The starting design is an 80-residue helical minibinder with no confidently predicted pose on its target, the eukaryotic small ribosomal subunit protein cS23.

Target sequence: MQKFVWKVVCLENKIAICLDQQLADKTSPVTEYFFWPQSDAWDELNKLLESKPWITLSNRIFVLNILTDLINYWDEKKSFDQSDWPLLKEKFPDVVFIYIK

Starting design: SELEEEIEEQLDIIEKQLKSVVELYEERKSKGESLSAVLYILESLISLVEELSKMGDPDNKKIKRVFKKVKDRYEEVKNQ

In silico complex, binder last:
């Protein structure tokens, strides 16, 4: 099973999110960056991933479930606060959160 | 070849990512906000194109073109 990683750039009042694929010692982009909440990222990402024949249905469902959980967390908290790191790491172990001063 | 097709696809994705980060740049520049996230994303894209360049044909014109696009934007933002 190929390893996929959501990459979330935490901005002031939005996030930039993309999916990367890990191949050997490298990561390569699978998708462009989508800005949440400005776009309907779930539907667009679902269609985009479905169009890629090397991504299995099982992998697509797996990564989209994580995206759903990220969106739900954002809708409730309006942030991925770095001070919540132990909870975020436990809840989203396969997500890379990027905090920039 | 299969490798060259994969490289071409990854370059297409990088160009889409570049378009997205340029939109972030213009938004933040117009508001006087920090450009650190823009620089981070551009540095990541430069690194990806460099890795693709090591994997592919050194004379691949698309790799050279995409690298120049990303690098020029990086330098533009860095010099703000």
């Amino acid at each position: 099973m190929q390893k996929f990683v959501w990459k979330v750039v935490c901005l002031e009042n939005k996030i930039a999110i993309c999916l990367d694929q890990q191949l050997a010692d490298k990561t390569s982009p699978v998708t462009e960056y989508f800005f949440w909440p400005q776009s309907d990222a779930w539907d667009e990402l679902n269609k985009l991933l479905e169009s890629k024949p090397w991504i299995t249905l099982s992998n697509r469902i797996f990564v989209l479930n994580i995206l759903t959980d990220l969106i739900n967390y954002w809708d409730e908290k309006k942030s991925f606060d770095q001070s919540d790191w132990p909870l975020l790491k436990e809840k989203f172990p396969d997500v890379v959160f990027i905090y920039i001063k | 070849s299969e490798l060259e097709e994969e490289i071409e696809e990854q370059l297409d994705i990088i160009e889409k990512q570049l378009k997205s980060v340029v939109e972030l740049y213009e938004e933040r520049k117009s508001k006087g906000e920090s450009l650190s996230a823009v620089l981070y994303i551009l540095e990541s894209l430069i690194s990806l194109v460099e890795e693709l360049s090591k994997m592919g044909d050194p004379d691949n014109k698309k790799i050279k073109r995409v690298f120049k696009k990303v690098k020029d934007r990086y330098e533009e933002v860095k010099n703000q």

All structures here are computed, and every effect on binding comes from a calculated interface score rather than an experiment. Each mutant is compared with the parent, the best design up to that point. Changes always refer to the binder.

Problem: How does A37D, in the binder's second helix, affect the design?

Solution: The mutant is inferior by the score. A small methyl side chain becomes an acid, but neither version has a reliable pose, so contacts cannot explain the decline.

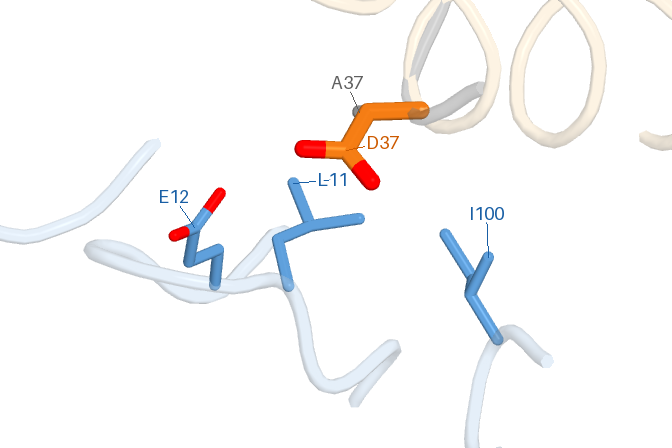
A37D near target Leu11, Glu12 and Ile100, with the old binder laid onto the new pose, the old side chain gray, the new one orange and target residues blue. The close-ups each come from a single predicted structure, whose polar contacts are dashed; some don't hold up in repeat predictions, and the text doesn't count them.

Problem: What follows from Q17I, in the first helix?

Solution: By the score, this mutant is inferior. Isoleucine gives up the hydrogen-bonding ability of glutamine, and the placement stays too uncertain to say whether that matters.

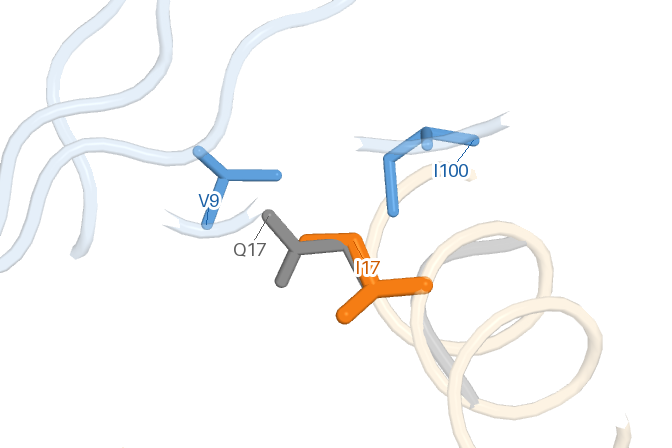
Q17I near target Val9 and Ile100, with the old binder overlaid on the new pose.

Problem: How does E27F, later in the first helix, compare?

Solution: The score finds it inferior. An aromatic ring replaces a negative charge without settling the binder, leaving no dependable contacts to interpret.

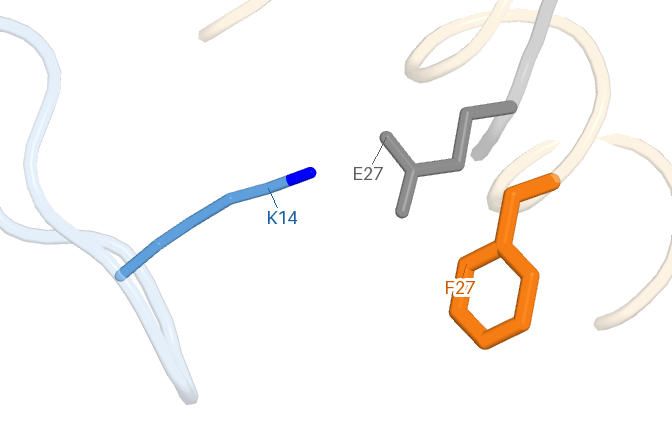
E27F with target Lys14.

Problem: What happens with L24A in the first helix and S36E in the second?

Solution: The pair is inferior by the score. One change trims a hydrophobic side chain and the other adds a charge. The pose remains unresolved, and their effects cannot be separated.

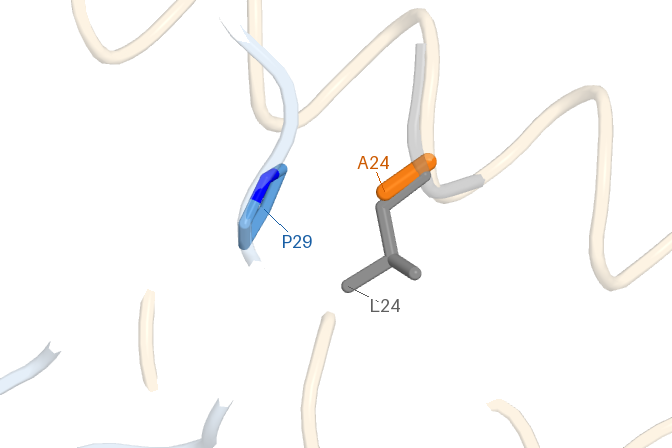
L24A near target Pro29, with the old binder superimposed on the new pose.

Problem: How does Q17E fare together with S34D, in the loop between the first two helices?

Solution: This mutant is inferior to the parent by the score. Two neutral polar residues become acids, again without a trustworthy pose to show why. The starting design is still the parent.

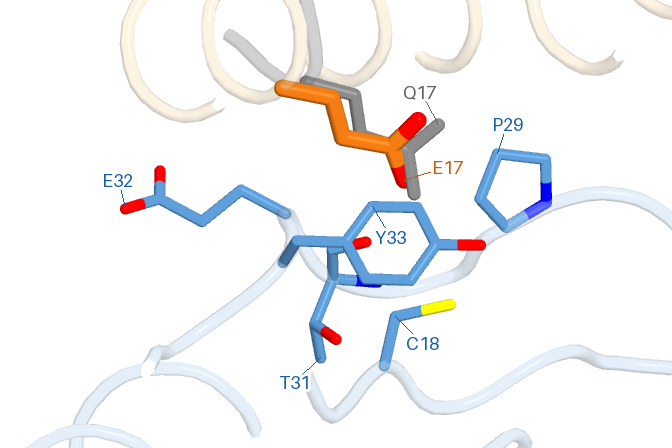
Q17E with target Cys18, Pro29, Thr31, Glu32 and Tyr33.

Problem: What does Q10S, in the first helix, do?

Solution: The mutant is far superior by the score and becomes the parent. A confident pose appears, with binder Ser10 against target Pro29. The shorter side chain may let the helix approach a surface that glutamine would crowd, although the earlier pose is too uncertain to confirm this.

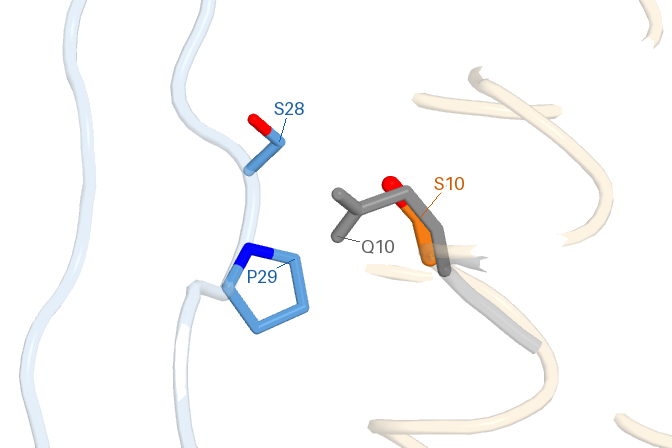
Q10S with target Ser28 and Pro29.

Problem: What is the effect of combining Q17N and A37V?

Solution: The combination is far inferior by the score. In the parent, binder Gln17 hydrogen-bonds to the backbone of target Thr31 and lies against Glu32 and Tyr33, while binder Ala37 touches target Ile100. The mutant loses its confident pose altogether. Asparagine may be too short to reach that backbone, or branched valine may fit poorly, but neither change is tested alone.

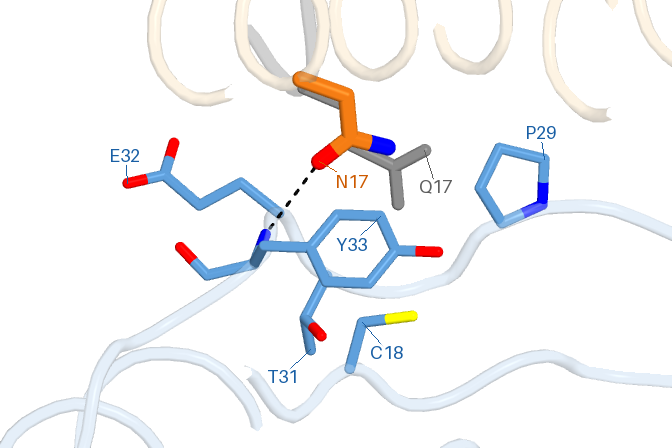
Q17N with target Cys18, Pro29, Thr31, Glu32 and Tyr33.

Problem: How does L48Y, in the second helix, compare with the parent?

Solution: It is superior by the score and is carried forward. Binder Leu48 simply rests on target Thr27 and Pro29. Tyrosine packs against target Asp20, Ser28 and Pro29 and hydrogen-bonds to Lys7 and Asp20, so a ring with a polar tip seems well suited to this mixed surface.

Elsewhere, binder Ser34 gains a hydrogen bond to the backbone of target Lys101, and binder Glu33 comes close to the like-charged target Glu12. Binder Ser10 and Leu24 lose touch with target Pro29 and Leu11, respectively, which suggests that serine's earlier benefit does not rest on that contact.

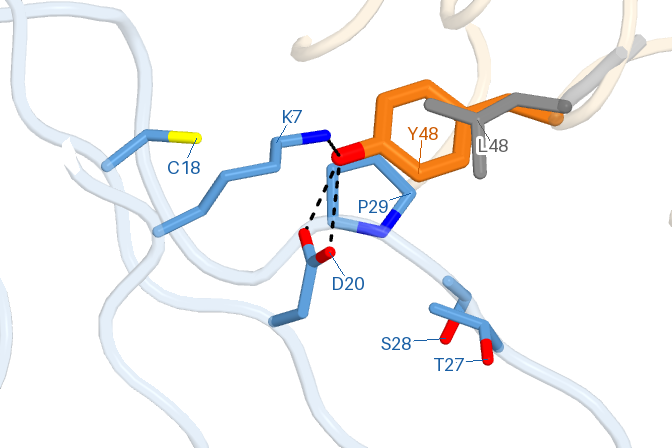
L48Y with target Lys7, Cys18, Asp20, Thr27, Ser28 and Pro29.

Problem: What comes of E9D and I13M, both in the first helix?

Solution: The score rates the mutant superior, and both changes pass into the parent. Binder Asp9 keeps glutamate's salt bridge to target Lys52 and its contact with Trp54. Binder Met13, like isoleucine, covers target Pro29, Val30 and Thr31.

The differences lie elsewhere: binder Glu6 now meets target Trp54, binder Ile14 meets target Pro29, and binder Glu33 no longer sits close to target Glu12. The helix may be seated better, though neither change can be credited individually.

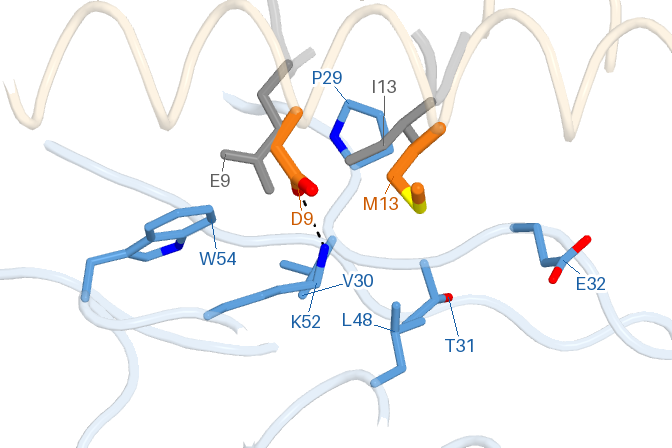
I13M and E9D with target Pro29, Val30, Thr31, Glu32, Leu48, Lys52 and Trp54.

Problem: What does A37Y do to the design?

Solution: The two designs are about level by the score, so the parent stays. Where alanine touches only target Ile100, tyrosine spreads over Val9, Cys10, Leu11, Tyr99 and Ile100 and hydrogen-bonds to the backbones of Cys10 and Ile100. However, binder Tyr40 leaves target Val9, and binder Ser36 trades its hydrogen bond to the target Lys101 backbone for contact with Ile100. The gains and losses may cancel.

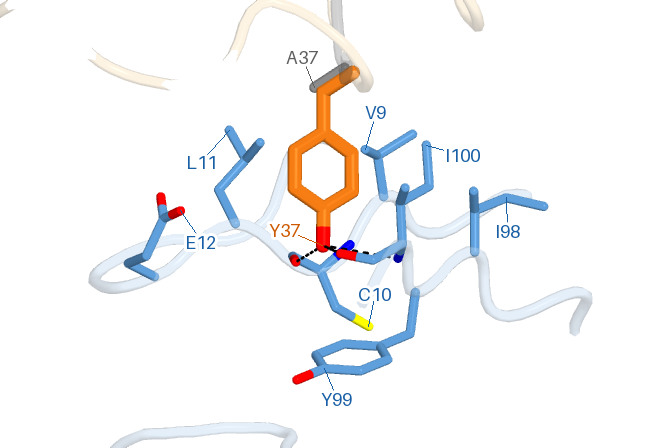
A37Y with target Val9, Cys10, Leu11, Glu12, Ile98, Tyr99 and Ile100.

Problem: How does Y48K fare?

Solution: This mutant is far inferior by the score. Lysine forms a salt bridge with target Asp20 and still touches Pro29, but gives up tyrosine's hydrogen bond to Lys7 and its packing on Thr27 and Ser28. Binder Glu51 gains a hydrogen bond to the target Thr27 backbone, while binder Ser36 and Tyr40 lose their links to target Lys101 and Val9. A charge pair apparently cannot replace the broad, hydrogen-bonding ring.

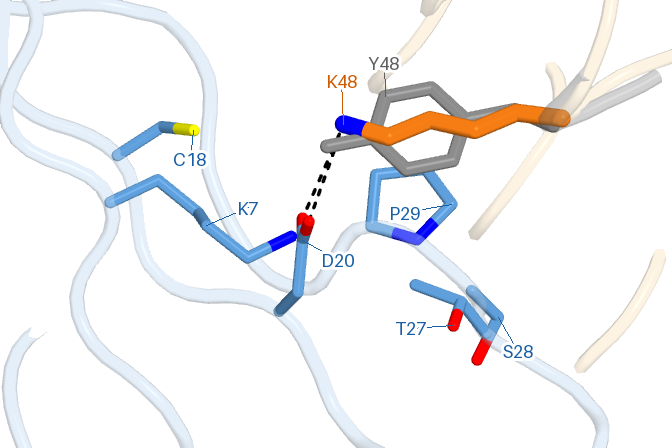
Y48K with target Lys7, Cys18, Asp20, Thr27, Ser28 and Pro29.

Problem: What results from S20K in the first helix with Y40A in the second?

Solution: The mutant is comparable by the score and is not kept. Binder Ser20 only grazes target Tyr33 and Phe35, whereas lysine makes a salt bridge with Glu32 and a hydrogen bond to the Tyr33 backbone. Binder Tyr40 covers target Val9, Ile98 and Ile100, whereas alanine meets only Tyr99.

Binder Ser36 and Ala37 also reach target Tyr99, and binder Ile41 reaches target Val9, but binder Glu6 and Asp9 lose their hold on the target's Lys52 and Trp54 patch. Contacts seem to be redistributed, and each change's share is unknown.

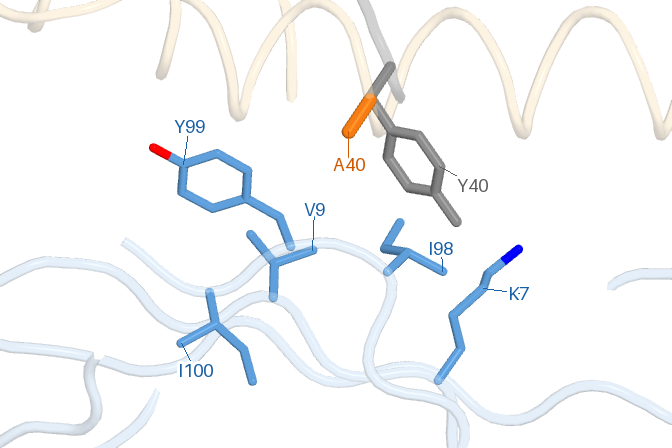
Y40A with target Lys7, Val9, Ile98, Tyr99 and Ile100.

Problem: How does D9F compare?

Solution: By the score it is inferior. Phenylalanine lies against target Val30, Lys52 and Trp54, but cannot make aspartate's salt bridge to Lys52, and binder Glu6 loses contact with target Trp54. Since both glutamate and aspartate form that bridge, charge appears more useful here than extra hydrophobic surface.

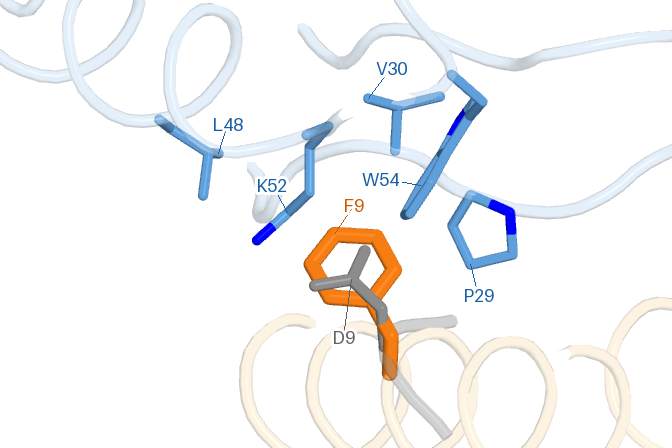
D9F with target Pro29, Val30, Leu48, Lys52 and Trp54.

Problem: What happens with I41V and E51K, both in the second helix?

Solution: Together they are inferior by the score. Binder Val41 keeps isoleucine's contact with target Tyr33. Binder Lys51 presses against target Lys26 and Thr27, which glutamate only brushes, and binder Ser36 loses its hydrogen bond to target Lys101. Placing two lysines together may be unfavorable, but the smaller valine could also be responsible.

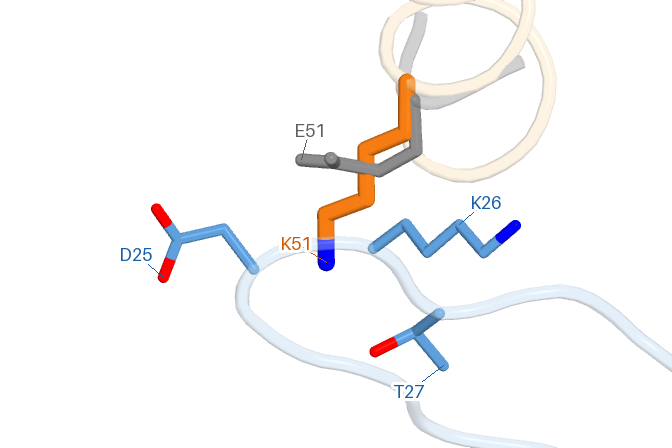
E51K with target Asp25, Lys26 and Thr27.

Problem: What is the outcome of M13S?

Solution: The score marks it far inferior. Serine still touches target Pro29 and Thr31, but replaces packing on Val30 with a hydrogen bond to its backbone. Binder Ser20 gains contact with target Phe35, while binder Ser36 and Tyr48 lose their links to target Lys101 and Thr27. Isoleucine and methionine both cover this stretch, so it probably needs nonpolar bulk that serine lacks.

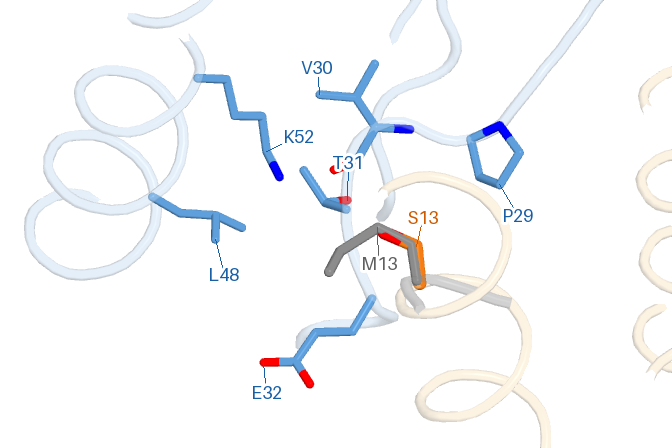
M13S with target Pro29, Val30, Thr31, Glu32, Leu48 and Lys52.

Problem: How do Y40F and S44Q, a turn apart in the second helix, affect the design?

Solution: The mutant roughly ties with the parent by the score and does not replace it. Binder Phe40 retains target Ile98 and Ile100 but loses Val9. Binder Gln44 hydrogen-bonds to target Lys7, which serine scarcely reaches, and binder Glu5 gains contact with target Trp54. These shifts may be minor or may offset each other.

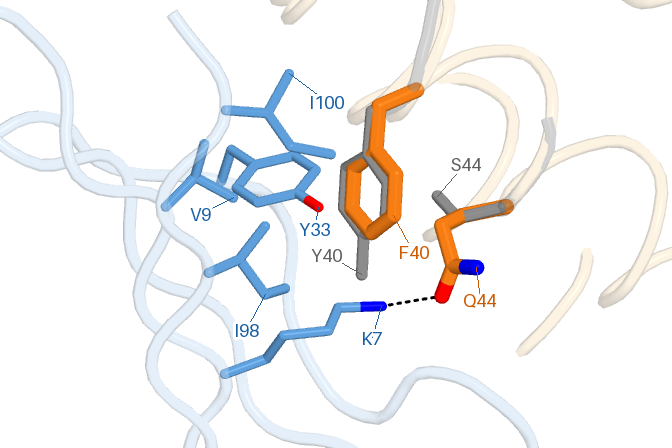
Y40F and S44Q with target Lys7, Val9, Tyr33, Ile98 and Ile100.

Problem: What follows from E5Y and Q17F, both in the first helix?

Solution: This mutant is far inferior by the score, and no confident pose survives. In the parent, binder Glu5 only skims target Pro53 and Trp54, while binder Gln17 hydrogen-bonds to the target Thr31 backbone. Phenylalanine's side chain cannot make that bond, which makes Q17F the likelier cause, though E5Y may contribute.

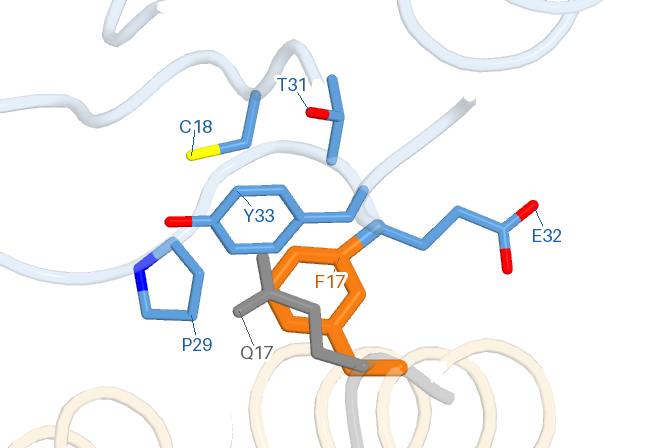
Q17F with target Cys18, Pro29, Thr31, Glu32 and Tyr33.

The best design overall carries E9D, Q10S, I13M and L48Y. It is far superior to the start by the score and has a confidently predicted interface.

Final design: SELEEEIEDSLDMIEKQLKSVVELYEERKSKGESLSAVLYILESLISYVEELSKMGDPDNKKIKRVFKKVKDRYEEVKNQ

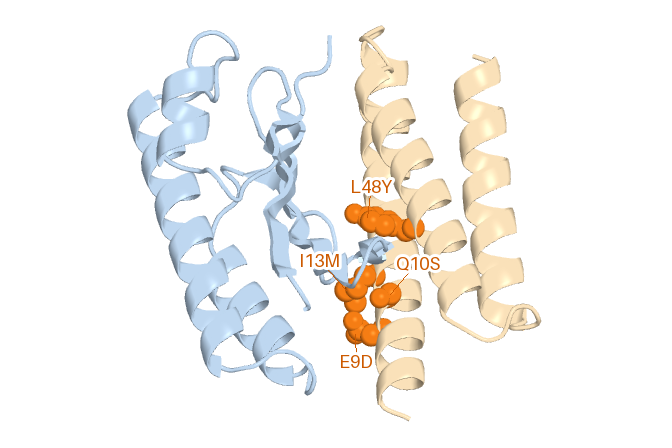
The whole final complex, with the target pale blue, the binder pale orange and side chains that differ from the start as orange spheres.

The predictions favor a binder whose first two helices cover the target from Thr27 to Tyr33. They favor a small residue such as serine at binder position 10, a sizable nonpolar one at 13, and tyrosine at 48 to lie on target Pro29 while hydrogen-bonding to Lys7 and Asp20. An acid at binder position 9 suits target Lys52. Glutamine is the safest choice at 17, where it reaches the target Thr31 backbone: every mutant replacing it is inferior, though most carry a second change.

Toward the edge, binder Glu27 and Arg28 form modelled salt bridges with target Lys14 and Glu12. Binder positions 37 and 40, facing the target's hydrophobic patch around Ile100, appear more tolerant, and extra contacts there or from positions 20 and 44 bring no net predicted gain in the mutants tried. The predictions argue against serine at 13, lysine at 48 and phenylalanine at 9, each of which adds a new interaction while giving up others that seem to matter more.